The target is the bacterial protein YyaQ.

Target sequence: MNQREFLLTHAANQYGISPEYLWEKLPSYAVLRHNNVRAKWFALIANVPKIKLGLKGEGNVEIANFKCIPELVGVLRQDKNILPAYHMNKEHWITVVLDNGIPDDELCQFQLMEESYRLTER

Starting minibinder: SEKEKREKSLAFLKRVQALVEAGNFEKVKEEVKALPKEDHSDEVIAVKIYLEELAIANGFDLSSEEHKKLLKFIAKKIKKLAQ

Predicted starting complex, target first:
């Protein structure tokens, strides 16, 4: 199971959230948003060219954007898999490169997606 | 405040809508670039992503059908945010 599928499965099982595909021309762009009245996004999963992220090599990579406490953005970006947010506000979001060595439990259960979910719930 | 954020988001979307209707994509690029650094509504973010990827894909060389779809997308976000 790749990490996109892991994140989508985790969101379905733990939050009851299914992805939304908002853009016809960007079919890989999956939005995870709360099903409460404010309906804020807590993740964006996308397949993007490495060059758009400043990464070496040809081809595309899977990413996930998560909201993060601004004070932690700089610390988290010291991890090789964590980049300045693509598309989102770089002061409040991070981009995580998927399928590149970051552990599954760091993505969801203990840190990244769960924290983004909590930060956007209100 | 959430009311102020909503009002700013609506103003941005309405300005972009008018520029897209006029075909003035140079000014559309300027509006997106000039967005404040603060966290924006999800509707603004969705429109920003669409515009950024259209600029990258073909420099806003839109067919009549693509132009209509972009306007419909923006209008939907304005309607949702105004509710």
């Amino acid at each position: 199971m790749n990490q996109r599928e892991f994140l989508l499965t985790h969101a379905a099982n733990q939050y009851g959230i299914s992805p939304e595909y908002l853009w016809e021309k960007l079919p890989s762009y999956a939005v995870l948003r709360h099903n409460n009245v404010r309906a804020k996004w807590f993740a964006l999963i996308a397949n993007v060219p490495k060059i758009k992220l400043g990464l070496k090599g040809e081809g595309n990579v899977e990413i996930a954007n998560f909201k993060c406490i601004p004070e932690l953005v700089g610390v988290l970006r010291q991890d090789k898999n964590i980049l300045p947010a693509y598309h989102m506000n770089k002061e409040h979001w991070i981009t995580v490169v998927l399928d590149n060595g970051i552990p599954d439990d760091e993505l969801c259960q203990f840190q990244l997606m769960e924290e983004s979910y909590r930060l956007t719930e209100r | 405040s959430e009311k102020e954020k909503r009002e700013k988001s609506l103003a941005f979307l309405k300005r972009v809508q008018a520029l897209v209707e006029a075909g003035n994509f140079e000014k559309v690029k300027e509006e997106v670039k000039a967005l404040p650094k603060e966290d924006h509504s999800d509707e603004v973010i969705a429109v920003k992503i669409y515009l950024e990827e259209l600029a990258i894909a073909n420099g806003f060389d839109l067919s009549s059908e693509e132009h209509k779809k972009l306007l419909k997308f923006i209008a939907k976000k304005i309607k949702k945010l105004a509710q």

Every structure and binding effect described here is a computational prediction, not a measurement.

## Design 1: D39L/E53M

With D39L/E53M, predicted binding is much weaker than for the starting template. The binder's loop residue D39 forms a salt bridge with target K67, while E53, on helix 3, lies against target L26 and H87 and hydrogen-bonds to Y86 and H87. Hydrophobic replacements cannot make those polar bonds, but the new complex is too uncertain to trace, and neither substitution can be blamed alone.

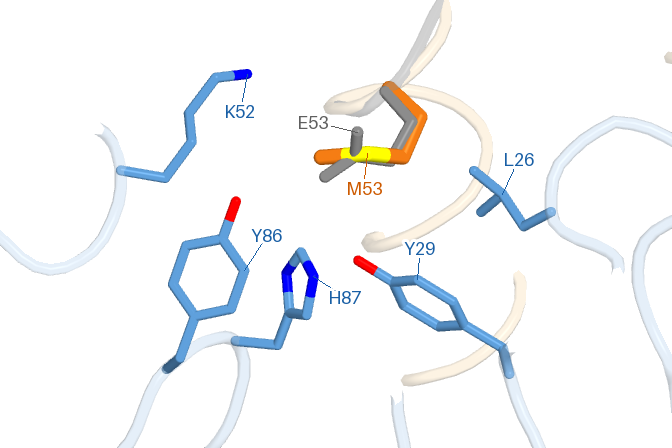
E53M overlaid on the template's pose, with the old side chain gray, the new one orange, and target L26, Y86, H87 and their neighbours blue. The close-ups each come from a single predicted structure, whose polar contacts are dashed; the description keeps to bonds found in a majority of the models.

## Design 2: E53L/K69R

E53L/K69R underperforms badly in silico. On helix 4, arginine keeps the charge that pairs K69 with target E24, whereas leucine removes the hydrogen-bonding group at binder position 53. The latter looks the more disruptive change, although the two are not separated and no reliable pose emerges.

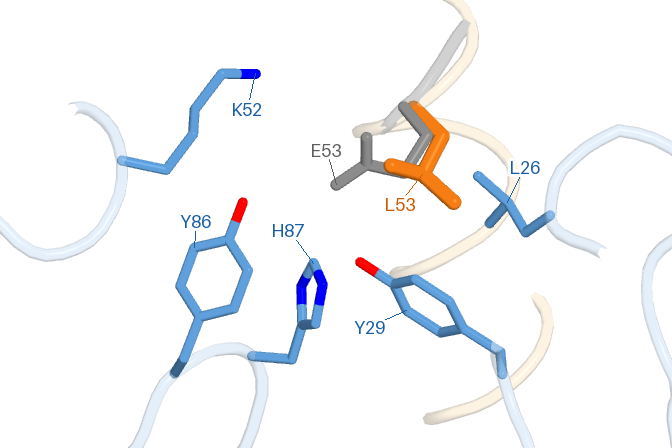
E53L overlaid on the template's pose, near target L26, Y86 and H87.

## Design 3: K37V

K37V is predicted to weaken binding sharply. This binder loop residue hydrogen-bonds to target N89 through its backbone, which valine could also do. The old contact therefore does not explain the loss, and the variant cannot be placed with confidence.

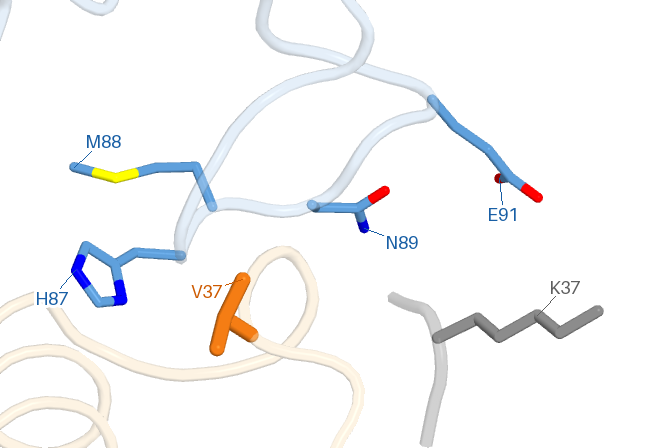
K37V overlaid on the template's pose, beside target H87, M88, N89 and E91.

## Design 4: K37V/L54V

K37V/L54V is predicted to bind more tightly and becomes the template. V37 rests against target N89, and V54 on helix 3 meets target K25 and L26, where leucine has no consistent contact. Binder E2 gains a salt bridge to target K40 and binder E38 settles against N89, while binder D39, I49 and I56 lose contact with target K67, W41 and K52, respectively.

Only L54V distinguishes this design from the previous one, so it accounts for the recovery when V37 is present. The shorter side chain may let the helix seat more closely.

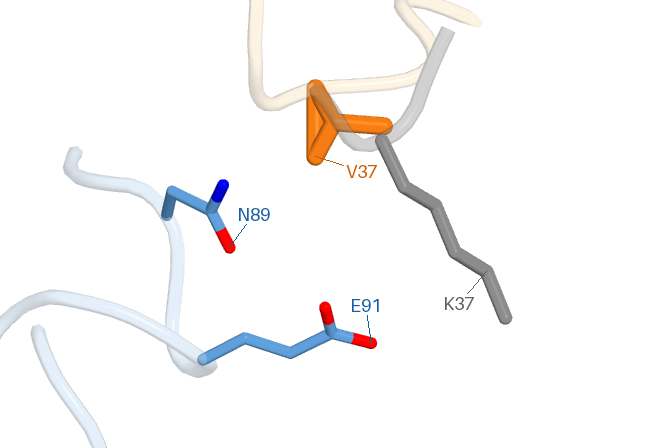
K37V beside target N89 and E91.

## Design 5: E2K

Predicted binding is far weaker with E2K. The salt bridge from helix 1 to target K40 disappears, the new lysine finds no lasting partner, and binder V37 comes away from target N89. Charge complementarity with K40 appears to help this template.

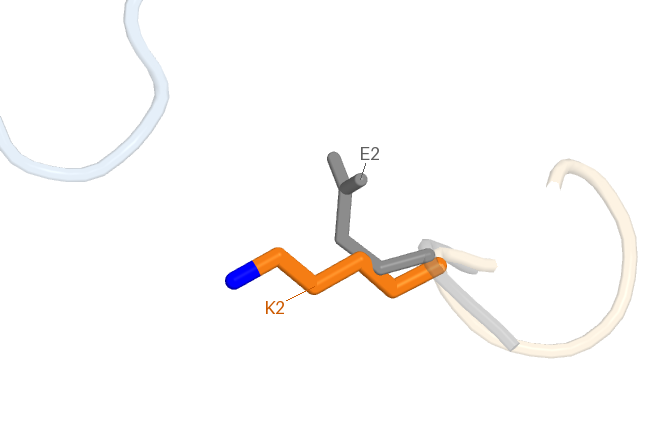
E2K, with the old binder overlaid on the new pose and no target residue near enough to draw.

## Design 6: E53R

E53R greatly underperforms the template in silico. Here E53 touches target L26 and H87, hydrogen-bonds to Y86 and forms a salt bridge with K52. Arginine would bring bulk and positive charge to a site that accommodates an acid, a plausible conflict, though there is no dependable pose to show it.

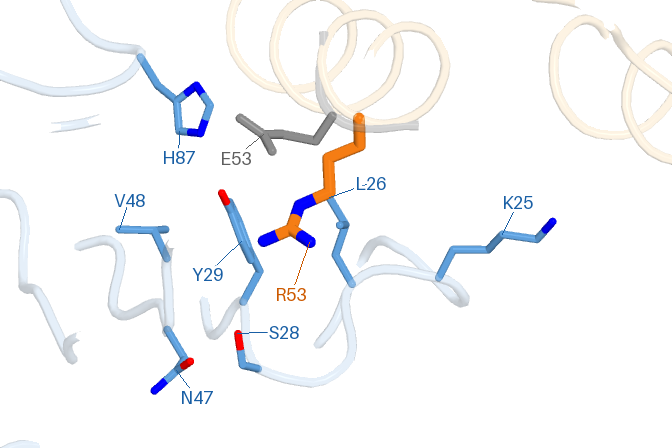
E53R overlaid on the template's pose, among target residues including K25, L26, Y29 and H87.

## Design 7: E38G

The E38G design is predicted to bind much more weakly. Glycine removes a side chain that lies against target N89 and may also loosen the binder's loop. Either could contribute, but the variant's placement is uncertain.

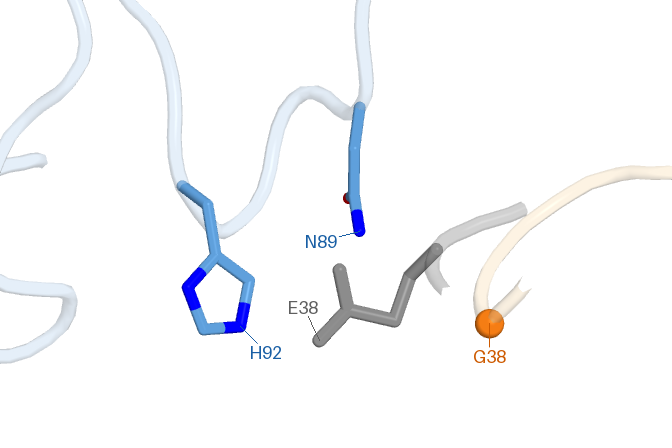
E38G overlaid on the template's pose, near target N89 and H92.

## Design 8: K69E

K69E is predicted to strengthen binding and joins the template. Reversing this charge on helix 4 exchanges a salt bridge to target E24 for one to the adjacent K25. The target offers a partner for either charge, and the result suggests that K25 is the more useful one in this pose.

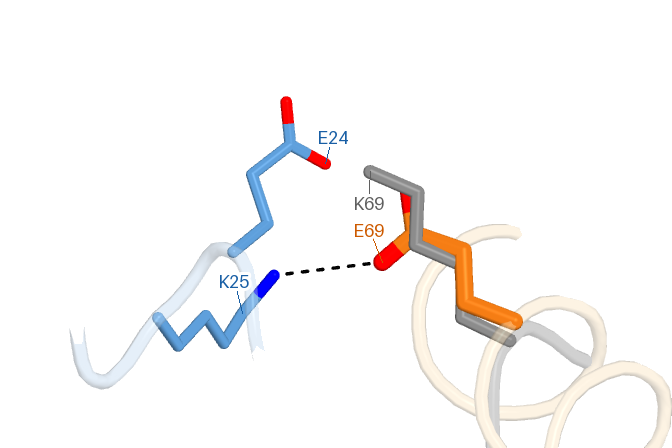
K69E beside target E24 and K25.

## Design 9: E66R/F73N

E66R/F73N makes predicted binding much weaker. On helix 4, a glutamate that grazes target K25 gives way to an arginine that puts like charge beside it. Asparagine also abandons the aromatic contact between F73 and target W23. Both changes are plausibly costly, and a new hydrogen bond from binder K48 to the backbone of target H87 does not compensate.

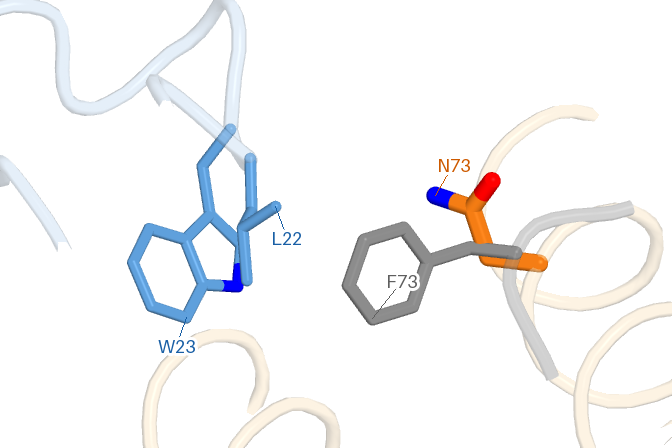
F73N beside target L22 and W23.

## Design 10: K80A

K80A leaves predicted binding essentially unchanged and is not carried forward. Alanine removes a helix 4 positive charge near target R33. Meanwhile, target H87 gains a backbone hydrogen bond from binder K48 and loses its bond to binder E53. These effects may cancel, or the repulsion may simply be minor.

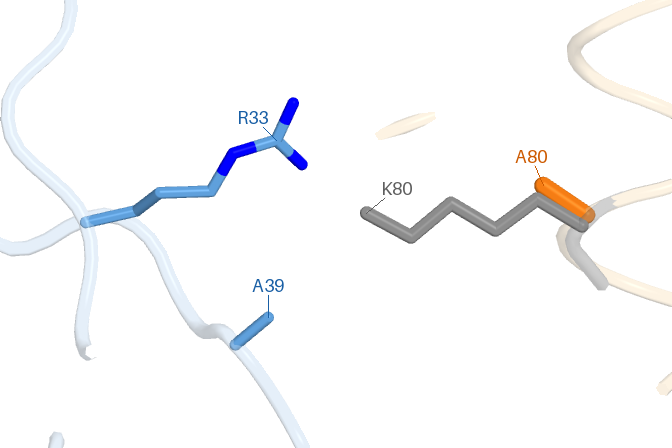
K80A near target R33 and A39.

## Design 11: E69Y

E69Y underperforms in silico. Tyrosine gives up the salt bridge to target K25 and only brushes L22, W23 and E24, while binder E53 loses its hydrogen bond to target H87. Glancing contact from a ring seems a poor exchange for a charge pair.

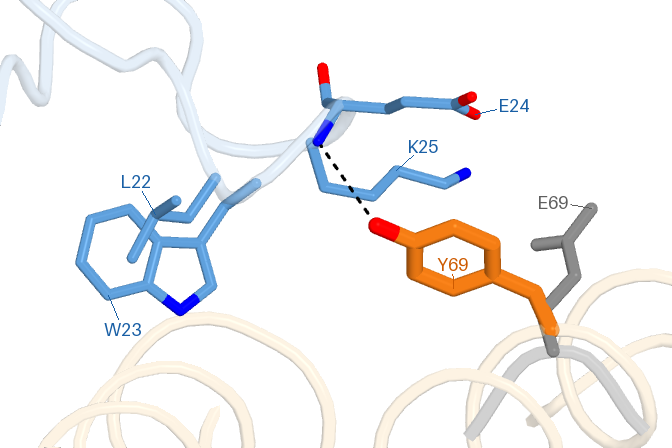
E69Y alongside target L22, W23, E24 and K25.

## Design 12: E53G

E53G is predicted to weaken binding severely. The template's glutamate hydrogen-bonds to target Y29, Y86 and H87 and pairs with K52, whereas glycine retains only faint contact with L26 and H87. Despite some gains elsewhere, binder E2 and D42 lose their bonds to target K40 and W41, respectively, suggesting that position 53 helps align the wider interface.

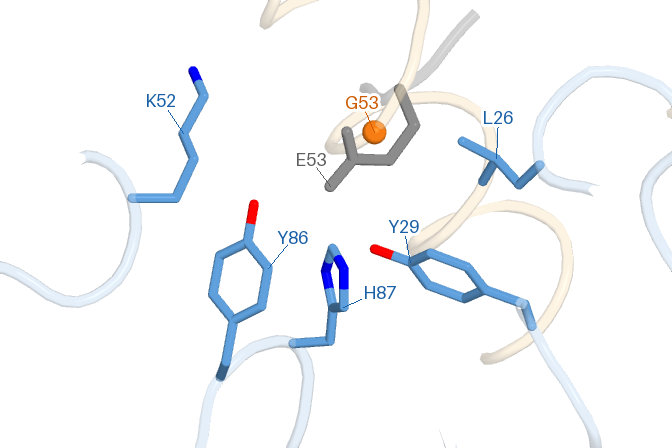
E53G amid target L26, Y29, K52, Y86 and H87.

## Design 13: K48Q

With K48Q, the binder is predicted to bind far more weakly. This helix 3 lysine only skims target H87, and glutamine lies against target W23 instead. That local exchange hardly explains so large a loss, although binder E38 also leaves target N89 and binder E53 loses its hydrogen bond to H87.

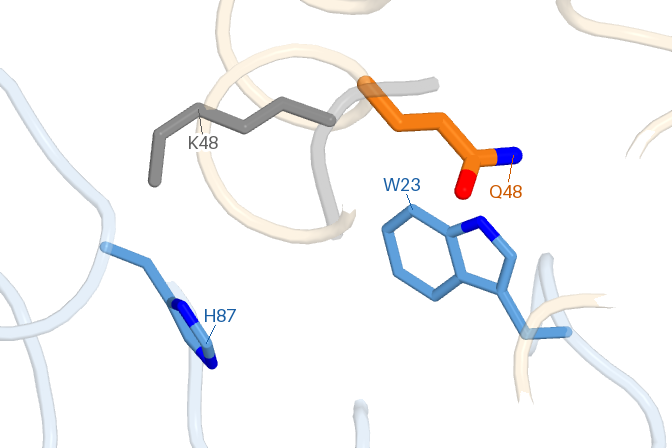
K48Q with target W23 and H87.

## Design 14: E53V

E53V underperforms by a wide margin in silico. Valine keeps contact with target L26 but forfeits the packing against H87 and all of the glutamate's polar bonds. Elsewhere, binder E2 pairs with target R38, binder K5 approaches the like-charged target K40, and binder E38 leaves target N89. Hydrophobic contact alone appears insufficient at position 53.

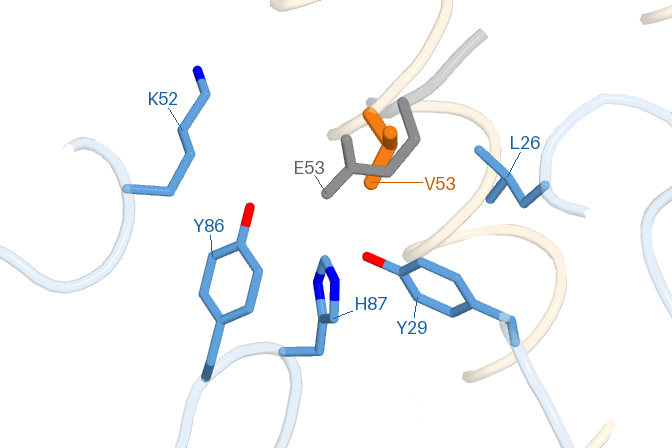
E53V amid target L26, Y29, K52, Y86 and H87.

## Design 15: K48E/Y50F

Predicted binding is much weaker for K48E/Y50F. On helix 3, phenylalanine preserves the tyrosine's contact with target W23, while E48 loses the lysine's light touch on target H87. Binder E38 again parts from target N89. The K48Q result makes loss of the lysine a reasonable suspect, but a cost from Y50F cannot be excluded.

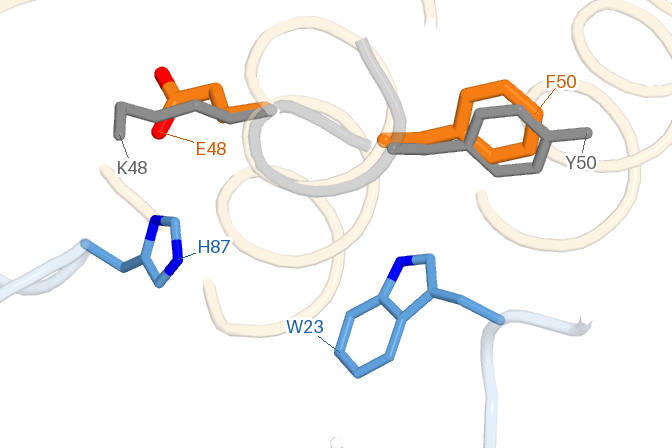
K48E/Y50F with target W23 and H87.

## Design 16: E53D

E53D outperforms the template in silico and is carried forward. Aspartate gives up the salt bridge to target K52 but keeps the hydrogen bonds to Y29, Y86 and H87, and now fits against both tyrosines as well as L26 and H87. Binder K48 gains a hydrogen bond to target H87, and binder E52 packs against the same residue. Holding the carboxylate on a shorter arm probably draws helix 3 closer to this patch.

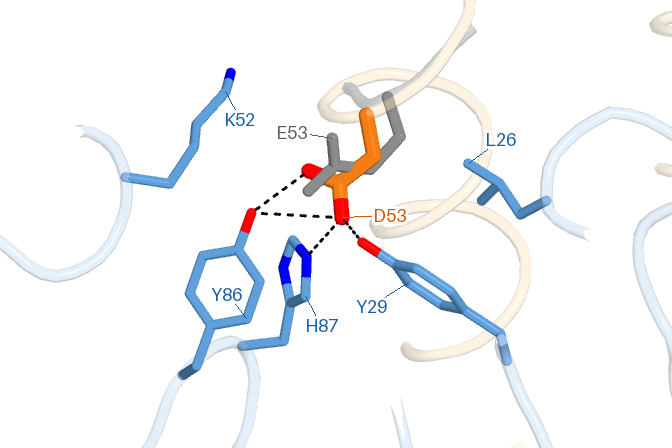
E53D amid target L26, Y29, K52, Y86 and H87.

## Design 17: V37L/E52K

V37L/E52K is predicted to bind more weakly. Leucine keeps contact with target N89 and adds a backbone hydrogen bond to it, but neighbouring binder E38 loses its hold there. On helix 3, the new lysine still touches target H87 but lacks the glutamate's hydrogen bond. The cost could arise at either site.

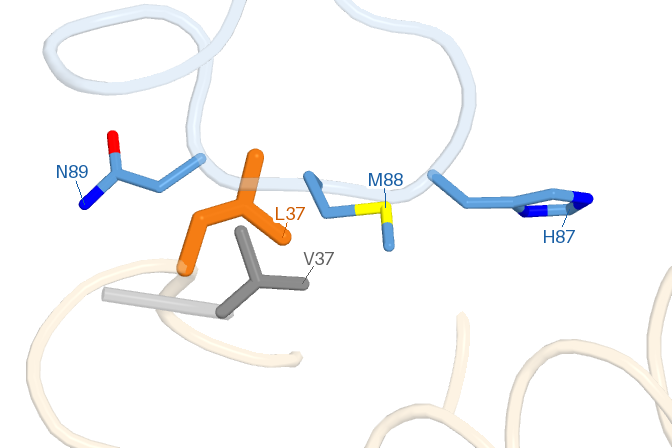
V37L beside target H87, M88 and N89.

## Design 18: I49T/D53T

I49T/D53T is predicted to weaken binding greatly. In the template, I49 projects from helix 3 among the rings of target W23, Y29, W41 and H87. The substitutions reduce its hydrophobic surface and remove the carboxylate of D53. Both could matter, and the variant has no trustworthy pose in which to follow their effects.

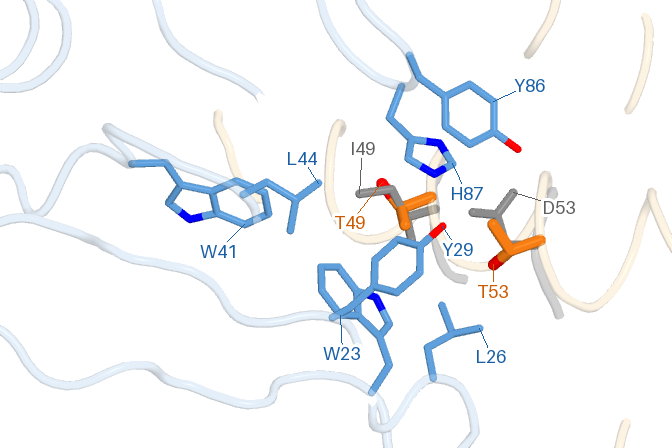
I49T/D53T overlaid on the template's pose, among target residues including W23, Y29, W41, Y86 and H87.

## Design 19: I49F

Predicted binding is far weaker with I49F. Phenylalanine keeps the isoleucine's partners and also reaches target L26 and L44, but the binder shifts. Its V37 and E38 leave target N89 for M88 and K67, respectively, and its D42 trades a hydrogen bond to the target W41 backbone for a salt bridge to R33. The ring seems too large to fit without displacing the surrounding interface.

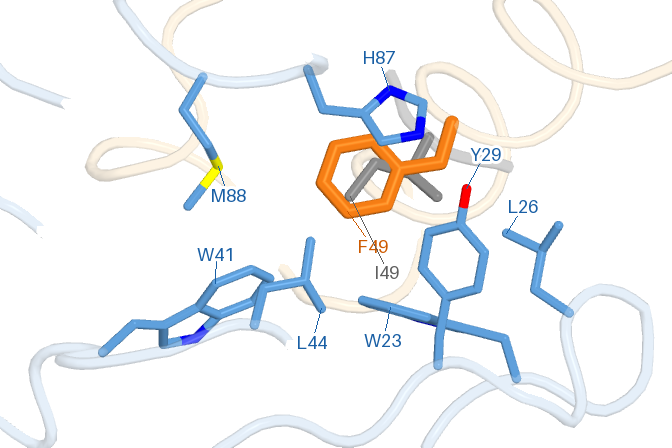
I49F among target W23, L26, Y29, W41, L44, H87 and M88.

## What YyaQ asks of a binder

The best design carries K37V/E53D/L54V/K69E. It is predicted to bind much more tightly than the starting minibinder, through a confidently modelled interface.

Final sequence: SEKEKREKSLAFLKRVQALVEAGNFEKVKEEVKALPVEDHSDEVIAVKIYLEDVAIANGFDLSSEEHKELLKFIAKKIKKLAQ

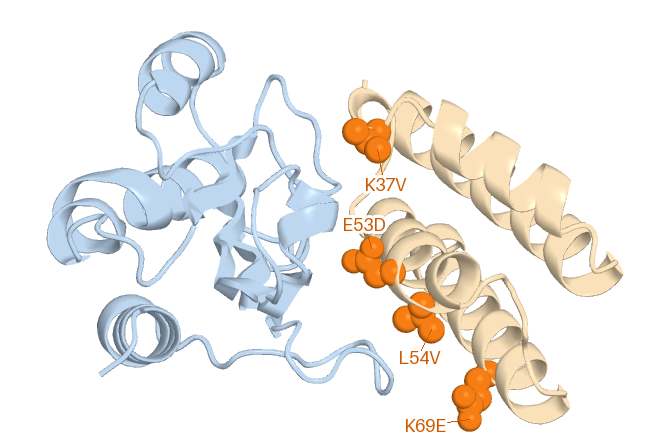
The final complex, with the target pale blue, the binder pale orange and the side chains that differ from the start as orange spheres.

The predictions favor an interface centred on the binder's helix 3. Position 53 calls for an acid, preferably aspartate, that hydrogen-bonds to target Y29, Y86 and H87. Position 49 suits isoleucine, nestled among target W23, Y29, W41 and H87. Around them, binder K48 and E52 bond to target H87, binder D42, I45 and A46 cover target W41, and binder Y50 joins F73 of helix 4 against target W23.

At the margins, the predictions favor valines at binder positions 37 and 54 together, the first against target N89 and the second against K25 and L26. They also favor keeping binder E38 beside N89 and placing a glutamate at position 69 to pair with K25. Position 80 accepts lysine or alanine.

The models argue against removing the acid at binder position 53, putting phenylalanine at 49 or glycine at 38, replacing K48, and introducing K37V alone. Lysine at position 2 is also disfavored, although E2 is not among the final contacts. Extra contacts appear useful only when the binder can make them without unsettling its fit against the target's aromatic patch and N89 loop.